Scientist: The target is PqqD, a bacterial peptide chaperone of pyrroloquinoline quinone biosynthesis: MPDTSATWRPRLASKARLRWDNVEKRHMLVFPEAALLLNETAAEILKLCDGERTVEEIVNTLAHQFVGTDRTLMAEEVMDLLTRIRTRGLLET

The starting nanobody, numbered sequentially like the target, is: EVQLVESGGGLVQAGGSLRLFCAASGFSFSDYMMAWLRQAPGKRREWVALIFVSGNTRYADSVKDRFTISRDNAKNTVSLQMNSLKPEDTAIYFCARVEFGRVELWGQGTQVTVSS

In silico complex, binder last:
Amino acid sequence: MPDTSATWRPRLASKARLRWDNVEKRHMLVFPEAALLLNETAAEILKLCDGERTVEEIVNTLAHQFVGTDRTLMAEEVMDLLTRIRTRGLLET
Amino acid sequence: EVQLVESGGGLVQAGGSLRLFCAASGFSFSDYMMAWLRQAPGKRREWVALIFVSGNTRYADSVKDRFTISRDNAKNTVSLQMNSLKPEDTAIYFCARVEFGRVELWGQGTQVTVSS
């Protein structure tokens, strides 16, 4: 499996959209079959999944945005989320 | 109200075992990465064990193969099984909620003392 933080450029699947719902006051990942409620961490990571950034670049962006982070731990947190979302079929293959 | 409450600490002889528990309330527990950290006298707090939302785990080298972190999302608890305890494991142990690679919520801690 060739996916690494330096080479993988995650992109949300075309069927999935990240939405802020003003009525529910929540970020959601919406696709034809359902909507997934997101915590703030998941929402911020998925905002950066446009196919233009490697995982390393995503982690760098978040580390600058959220001061005082353990960068290695944040990278693992990002990979944990992306793996879960990919397993649901919600990232481009 | 949002809180984490640790329990299960105490005095134990070297080579013994102890299980710590952390009860979480006031937030959607299953959506968060959780951790145990510890602070020995005169030392900085250090990561001990982490459990991700996926259920995957990570351990500090000093506790690997002796400690096991687990979570029960139905009961909103995280636990730490500590086996083969050594005097150097003596510390206050803290349950923590982690977001963006940092601790966002702490418990008050529970004392573990390992006598030789």
């Amino acid at each position: 499996m060739p996916d690494t933080s330096a080479t993988w450029r995650p992109r949300l699947a075309s069927k999935a959209r990240l939405r802020w719902d003003n009525v529910e006051k929540r970020h959601m990942l919406v696709f034809p079959e359902a909507a997934l409620l997101l915590n703030e961490t998941a929402a911020e990571i998925l905002k950066l999944c446009d196919g233009e950034r490697t995982v390393e670049e995503i982690v760098n962006t978040l580390a600058h945005q959220f001061v005082g982070t353990d960068r290695t731990l944040m990278a693992e947190e990002v990979m944990d989320l992306l793996t879960r979302i990919r397993t649901r079929g919600l990232l481009e293959t | 109200e949002v809180q984490l409450v640790e329990s299960g600490g105490g005095l134990v002889q070297a080579g013994g075992s102890l299980r710590l528990f952390c009860a979480a309330s006031g937030f959607s527990f299953s959506d968060y990465m959780m951790a145990w950290l510890r602070q020995a006298p005169g030392k900085r707090r250090e990561w001990v064990a982490l459990i991700f939302v996926s259920g995957n785990t990570r351990y500090a080298d000093s506790v690997k193969d002796r400690f096991t972190i687990s979570r029960d999302n139905a009961k909103n608890t995280v636990s730490l099984q500590m086996n083969s305890l050594k005097p150097e494991d003596t510390a206050i142990y803290f349950c923590a909620r982690v977001e963006f690679g940092r601790v966002e919520l702490w418990g008050q801690g529970t004392q573990v003392t390992v006598s030789s």

Colleague: All structures and outcomes here are computed, with nothing measured at the bench.

Scientist: The first round puts phenylalanine in place of the binder's Glu99, in CDR3, which only grazes the target's Thr41 and Glu77. What happens?

Colleague: The modelled interaction gets weaker. The ring rests against the target's Glu40, Thr41 and Phe66, so the added contacts don't explain the loss. Glu99 stays.

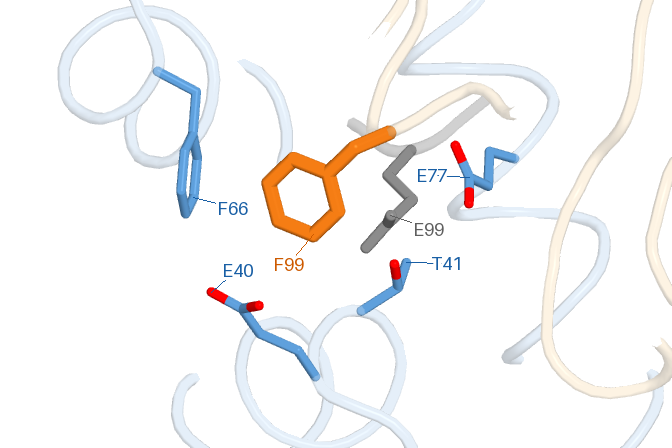
Phenylalanine in place of Glu99 near the target's Glu40, Thr41, Phe66 and Glu77, with the old side chain gray, the new one orange and the target blue. Each close-up shows one of several predicted models, with close polar atoms joined by dashes; a bond that most other predictions lack is treated as absent in the text.

Scientist: Next come asparagine in place of Tyr32, in CDR1, and glutamine in place of Val53, in CDR2. The tyrosine brushes the target's Asn39, and the valine leans on its Arg84.

Colleague: The pair is predicted to bind far worse and is dropped. No reliable bound arrangement emerges, and neither mutation can be blamed individually.

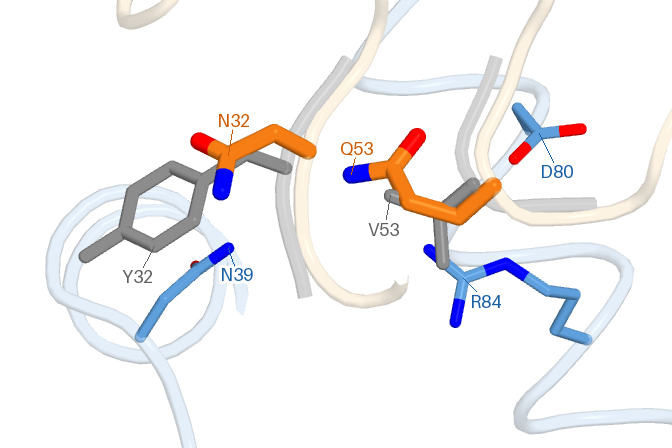
Glutamine in place of Val53 and asparagine in place of Tyr32, with the target's Asn39, Asp80 and Arg84.

Scientist: What about tyrosine in place of Arg58, in CDR2, with arginine in place of Gly101, in CDR3? Arg58 forms a salt bridge with the target's Glu76, while Gly101's backbone hydrogen-bonds to its Asp70 and Glu77.

Colleague: That underperforms badly in silico, with no trustworthy placement, so both are discarded. Losing the salt bridge could be responsible, as could crowding a close backbone contact with a long side chain.

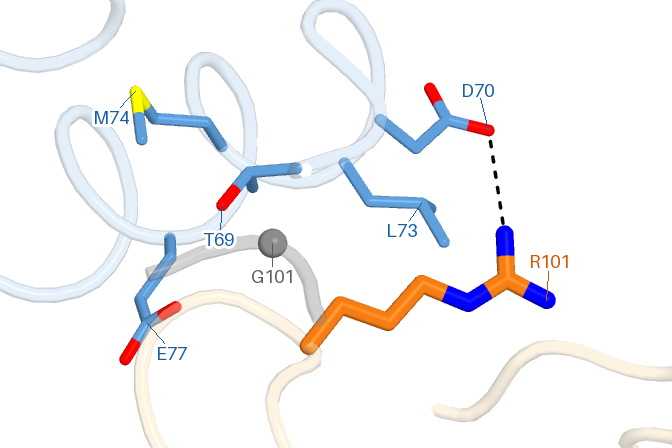
Arginine in place of Gly101, with the target's Thr69, Asp70, Leu73, Met74 and Glu77.

Scientist: Now tyrosine in place of Phe100. This CDR3 ring nestles among the target's Thr41, Glu44, Leu62, Phe66 and Met74, and its backbone bonds to Glu77.

Colleague: It is predicted to be neutral, and the baseline stands. Tyrosine occupies much the same site, losing Leu62 but adding hydrogen bonds to the target's Thr69 and the backbone of Glu40. The site seems to tolerate a hydroxyl without rewarding it.

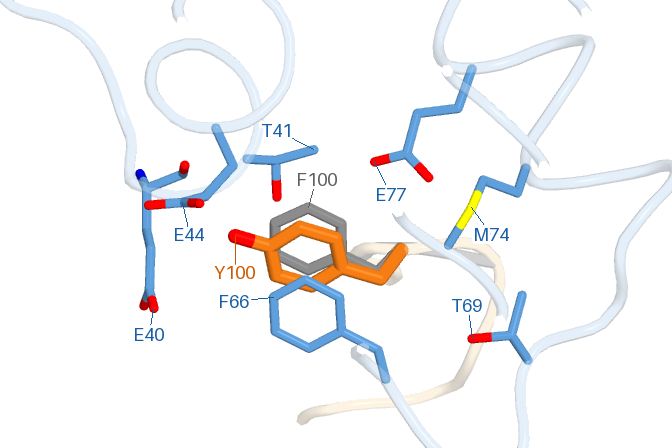
Tyrosine in place of Phe100, with target residues including Glu40, Thr41, Phe66, Thr69 and Met74.

Scientist: And arginine in place of that same Phe100, with proline in place of Gly101, whose backbone bonds to the target's Asp70 and Glu77?

Colleague: The modelled interaction gets much weaker, and the complex cannot be placed with confidence. Arginine brings charge into a partly greasy site, and proline has no backbone NH to donate. Either might account for it, and neither is kept.

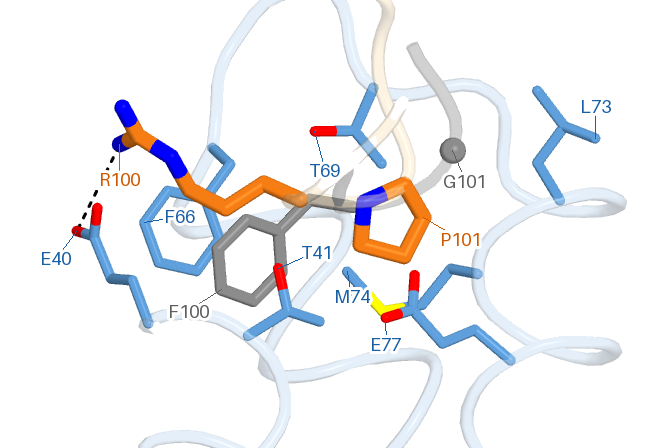
Arginine in place of Phe100 and proline in place of Gly101, with target residues including Thr41, Phe66, Leu73 and Glu77.

Scientist: Then aspartate in place of Arg102, in CDR3. The arginine lies along the target's Phe66, Gly68 and Thr69 and hydrogen-bonds to the backbone of Val67.

Colleague: This is predicted to be strongly deleterious, leaving no dependable pose, so Arg102 remains. Aspartate is short and lacks a side-chain hydrogen-bond donor, and its charge probably suits this acidic surface poorly.

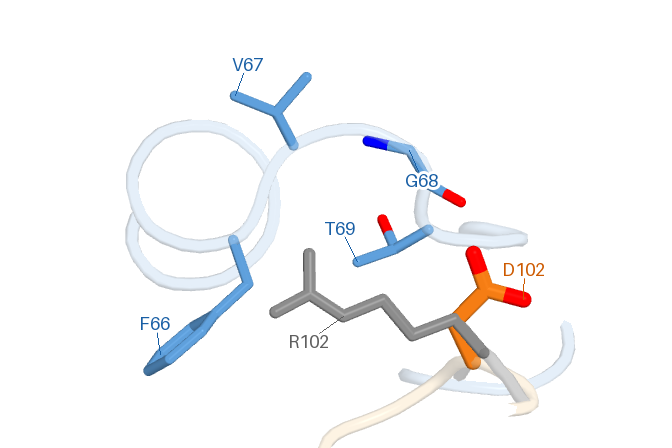
Aspartate in place of Arg102, laid onto the earlier design's pose beside the target's Phe66, Val67, Gly68 and Thr69.

Scientist: How does serine fare in place of Glu104, a CDR3 residue with no consistent target contact?

Colleague: It outperforms the baseline in silico and is carried forward. Serine makes no steady contact either, though the binder's Tyr32 settles against the target's Asn39. The contacts say little here; shedding negative charge near an acidic target may help.

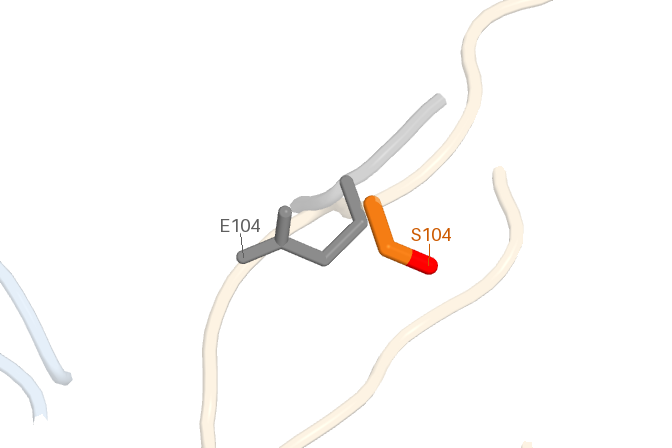
Serine in place of Glu104, with no target residue near enough to draw.

Scientist: The next round has lysine in place of Leu50, in CDR2, and leucine in place of Phe100. Leu50 touches the target's Leu73, and Phe100 sits in the site around its Thr41, Phe66 and Met74.

Colleague: Together they are predicted to bind better, and both join the baseline. Lys50 keeps the Leu73 contact and adds a salt bridge to the target's Glu76. Leu100 loses Leu62 but gains backbone bonds to the target's Thr41 and Thr69. This round alone can't divide the credit.

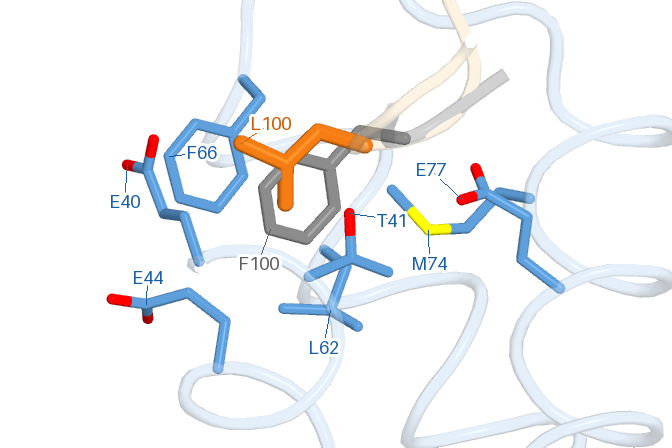
Leucine in place of Phe100, with target residues including Thr41, Leu62, Phe66, Met74 and Glu77.

Scientist: Suppose alanine goes in place of Gly101, with its backbone bonds to the target's Asp70 and Glu77.

Colleague: The modelled interaction is essentially unchanged, so glycine stays. Alanine touches the target's Thr69, Leu73 and Met74 and keeps the Glu77 bond, but loses the one to Asp70. A methyl group apparently fits, with gains and losses cancelling.

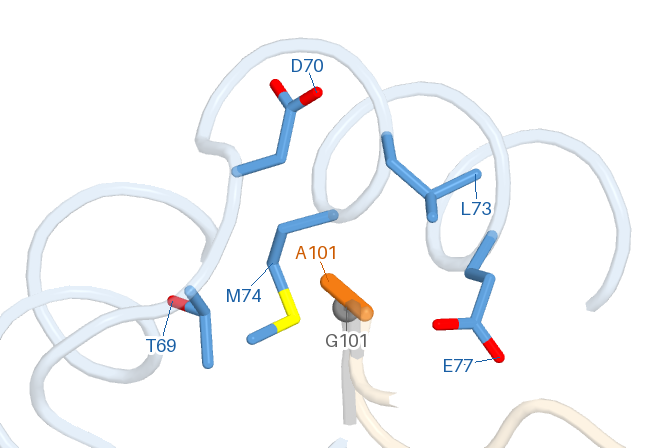
Alanine in place of Gly101, with the target's Thr69, Asp70, Leu73, Met74 and Glu77.

Scientist: What of aspartate in place of Asn56, in CDR2, which just reaches the target's Asp80?

Colleague: It performs about equally in silico and isn't adopted. The new carboxylate sits near Asp80's like charge, but this peripheral position may be exposed enough for water to screen the repulsion.

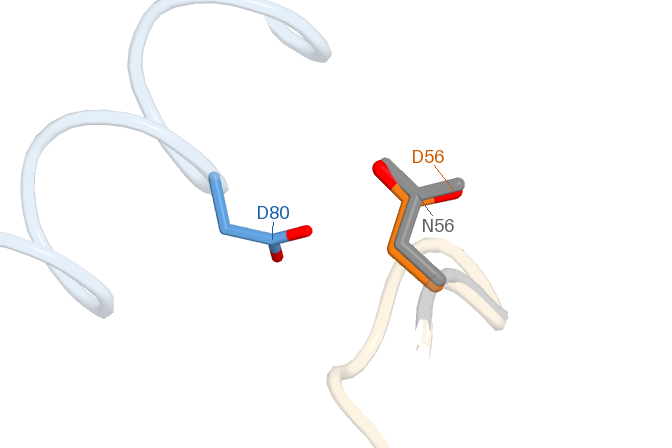
Aspartate in place of Asn56, beside the target's Asp80.

Scientist: Now leucine in place of Lys50, which contacts the target's Leu73 and pairs with its Glu76.

Colleague: The reversion is predicted to bind worse, so lysine stays. Leucine still touches Leu73, but the salt bridge goes, and the binder's Leu100 loses some contacts too. Lysine probably suits this spot because its hydrocarbon stem covers Leu73 while its charged tip reaches Glu76.

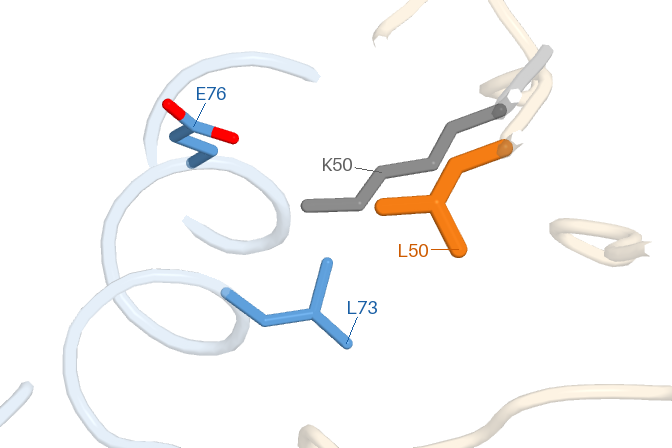
Leucine in place of Lys50, with the target's Leu73 and Glu76.

Scientist: Next, arginine in place of Asp31, in CDR1, and phenylalanine in place of Leu100. Asp31 has a salt bridge to the target's Arg26 and a backbone bond to its Asn39; Leu100 occupies the site by its Phe66 and Met74.

Colleague: The combination is predicted to be neutral and isn't kept. Arg31 trades the salt bridge for contact with the target's Leu37 and Leu38, retaining the backbone bond. Phe100 keeps leucine's contacts except Met74. Both may be tolerated, or their effects may offset.

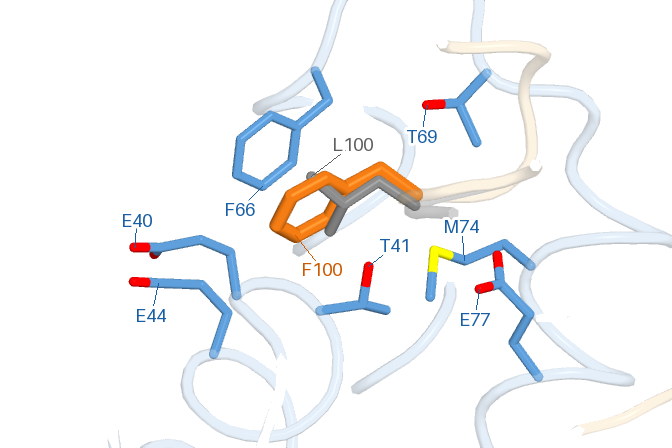
Phenylalanine in place of Leu100, with target residues including Glu40, Thr41, Phe66, Met74 and Glu77.

Scientist: And serine in place of Val98, the CDR3 residue resting on the target's Leu73?

Colleague: Predicted binding hardly moves, and valine stays. Serine hydrogen-bonds to the target's Glu77, while the Leu73 contact and the backbone bond from the binder's Leu100 to Glu77 disappear. It looks like an even exchange.

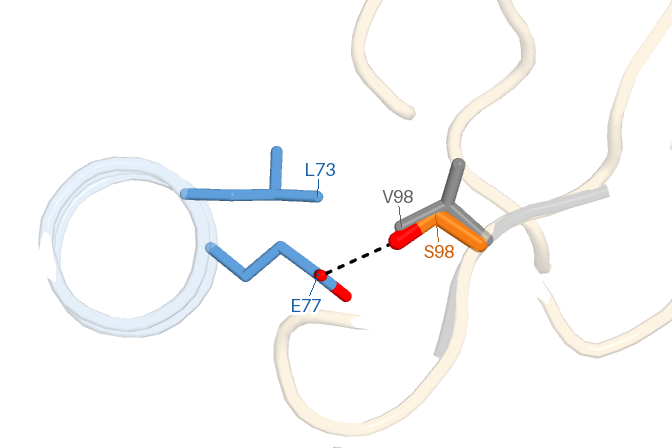
Serine in place of Val98, with the target's Leu73 and Glu77.

Scientist: Then asparagine in place of Met33, in CDR1, which lies against the target's Leu73 and Glu77.

Colleague: The modelled interaction gets stronger, making this the new baseline. Asn33 hydrogen-bonds to Glu77. The binder's framework Trp47 also gains a hydrogen bond to the target's Asp70, and its Phe52 closes onto Leu73 and Glu77. A smaller, polar residue probably satisfies the carboxylate while letting its neighbours settle.

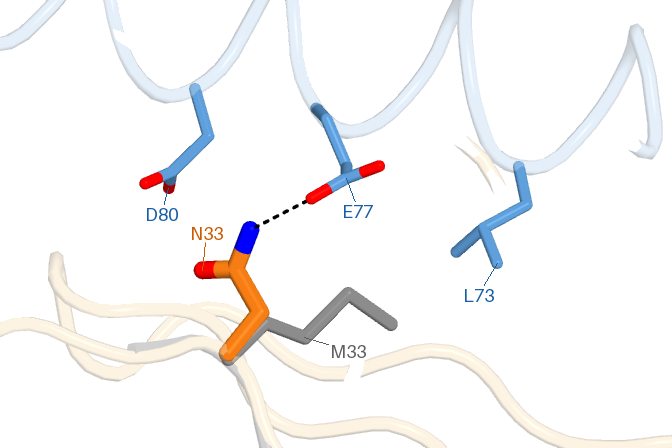
Asparagine in place of Met33, with the target's Leu73, Glu77 and Asp80.

Scientist: What about tryptophan in place of Phe52? That CDR2 ring spans the target's Leu73, Glu76, Glu77 and Asp80.

Colleague: It underperforms in silico and is set aside. Tryptophan loses Leu73, and the binder also loses Trp47's bond to Asp70 and Ser54's backbone bond to Asp80. The larger ring may nudge the binder off its seat on this helix.

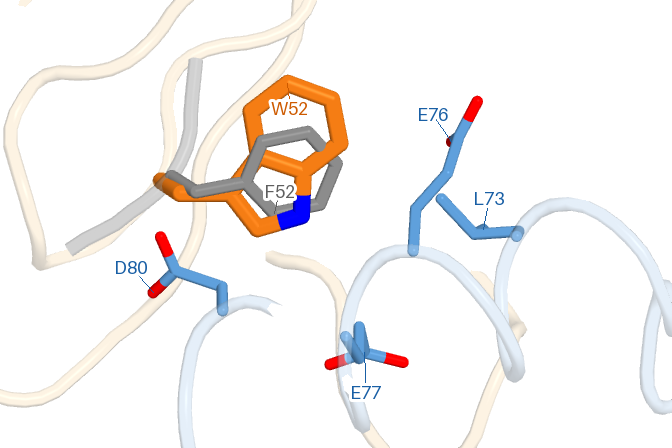
Tryptophan in place of Phe52, with the target's Leu73, Glu76, Glu77 and Asp80.

Scientist: Now arginine in place of Val98, which still touches the target's Leu73.

Colleague: That is predicted to bind much worse, so Val98 remains. Arginine only skims the target's Leu73, Glu76 and Glu77, and the hydrogen bonds from the binder's Asn33 and Trp47 vanish. Since serine is tolerated, bulk is the likely problem, despite the complementary charge.

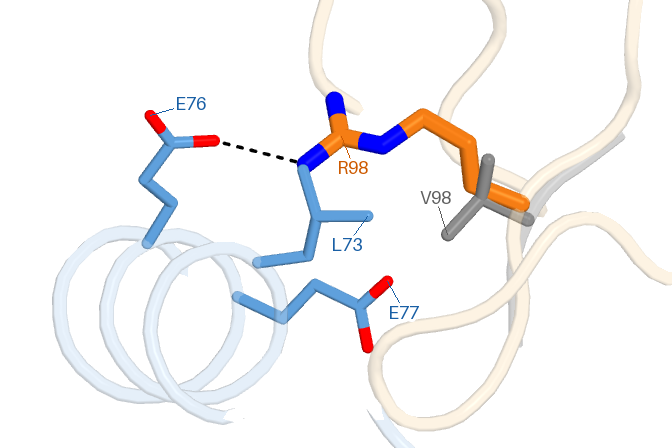
Arginine in place of Val98, with the target's Leu73, Glu76 and Glu77.

Scientist: How about tyrosine in place of Ser54, in CDR2? The serine bonds to the target's Asp80 through both backbone and side chain, and touches its Arg84.

Colleague: The mutation is predicted to be deleterious and is dropped. Tyrosine lies against the target's Asp80, Leu81 and Arg84 and keeps the backbone bond, but the side-chain bond goes, as does the contact between the binder's Val53 and Arg84. A short hydroxyl seems better placed for Asp80.

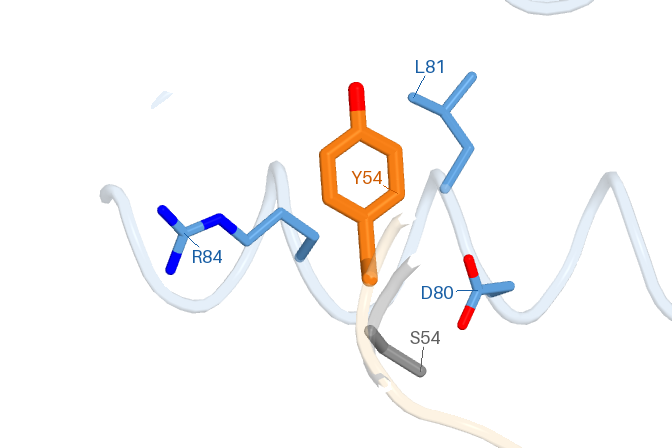
Tyrosine in place of Ser54, with the target's Asp80, Leu81 and Arg84.

Scientist: What does phenylalanine in place of Leu100 do by itself? Leucine contacts the target's Glu40, Thr41, Glu44, Phe66 and Met74.

Colleague: The two come out level in silico, and leucine stays. Phenylalanine loses Met74 but keeps the same backbone bonds. Along with the reversion at position 50, this suggests lysine supplies the gain from their joint round.

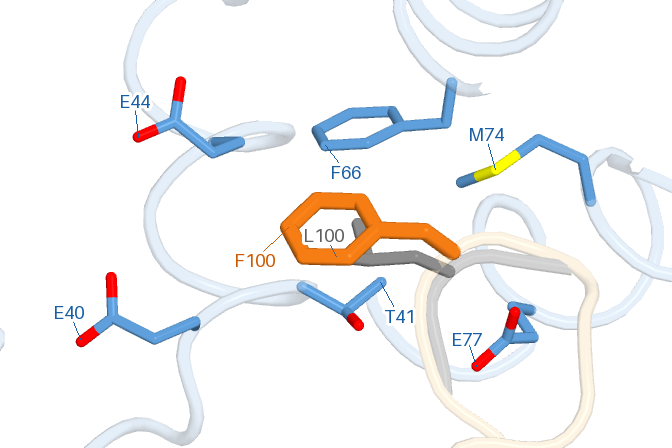
Phenylalanine in place of Leu100, with the target's Glu40, Thr41, Glu44, Phe66, Met74 and Glu77.

Scientist: And glutamine in place of Arg102, which now touches the target's Phe66 and bonds to the backbone of its Val67?

Colleague: It is predicted to be neutral, leaving the baseline as it is. Glutamine keeps the Val67 bond and touches Gly68 instead of Phe66. Given the aspartate result, this position seems to need a reasonably long donor more than a positive charge.

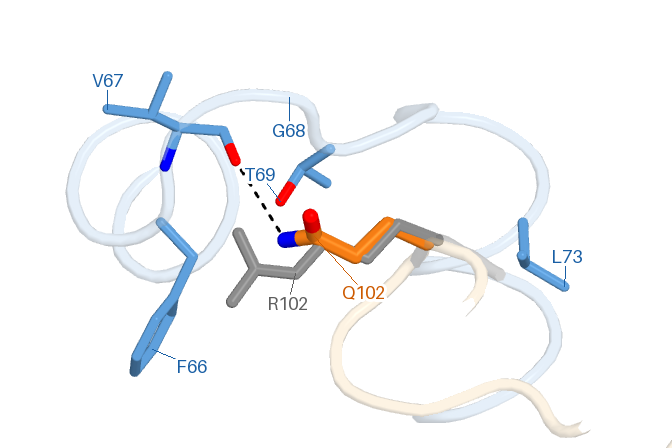
Glutamine in place of Arg102, with target residues including Phe66, Val67, Gly68 and Thr69.

Scientist: Which design is best overall?

Colleague: The one carrying Asn33, Lys50, Leu100 and Ser104. It has a confidently modelled interface and is predicted to bind far better than the start. Its sequence is: EVQLVESGGGLVQAGGSLRLFCAASGFSFSDYNMAWLRQAPGKRREWVAKIFVSGNTRYADSVKDRFTISRDNAKNTVSLQMNSLKPEDTAIYFCARVELGRVSLWGQGTQVTVSS

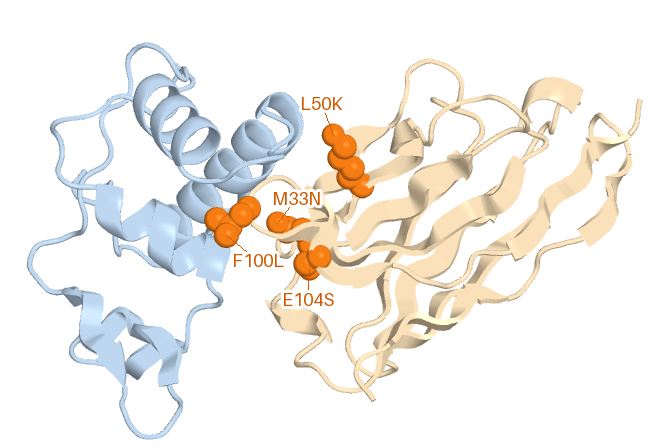
The final complex, with the target pale blue, the binder pale orange and the side chains that differ from the start as orange spheres.

Scientist: So what does this target want from a binder?

Colleague: The predictions favor covering the target's Leu73 while supplying partners for the acidic residues around it. On the binder, that means Lys50 and Arg58 pairing with Glu76, Asn33 bonding to Glu77, Ser54 to Asp80 and Trp47 to Asp70, with Phe52 lying across the helix.

In CDR3, they favor a small residue at 98, and leucine, phenylalanine or tyrosine at 100 for the site by the target's Phe66. Glycine or alanine at 101 preserves a backbone bond to Glu77, and arginine or glutamine at 102 reaches Val67's backbone. Serine is preferred to glutamate at 104.

They disfavor aspartate at 102, arginine at 98, and extra aromatic bulk at 52, 54 or 99. Arginine at 100 and arginine or proline at 101 are suspect, though tried only in pairs. Positive charge appears to help where it fits and reaches a carboxylate, and more contact alone doesn't ensure stronger predicted binding.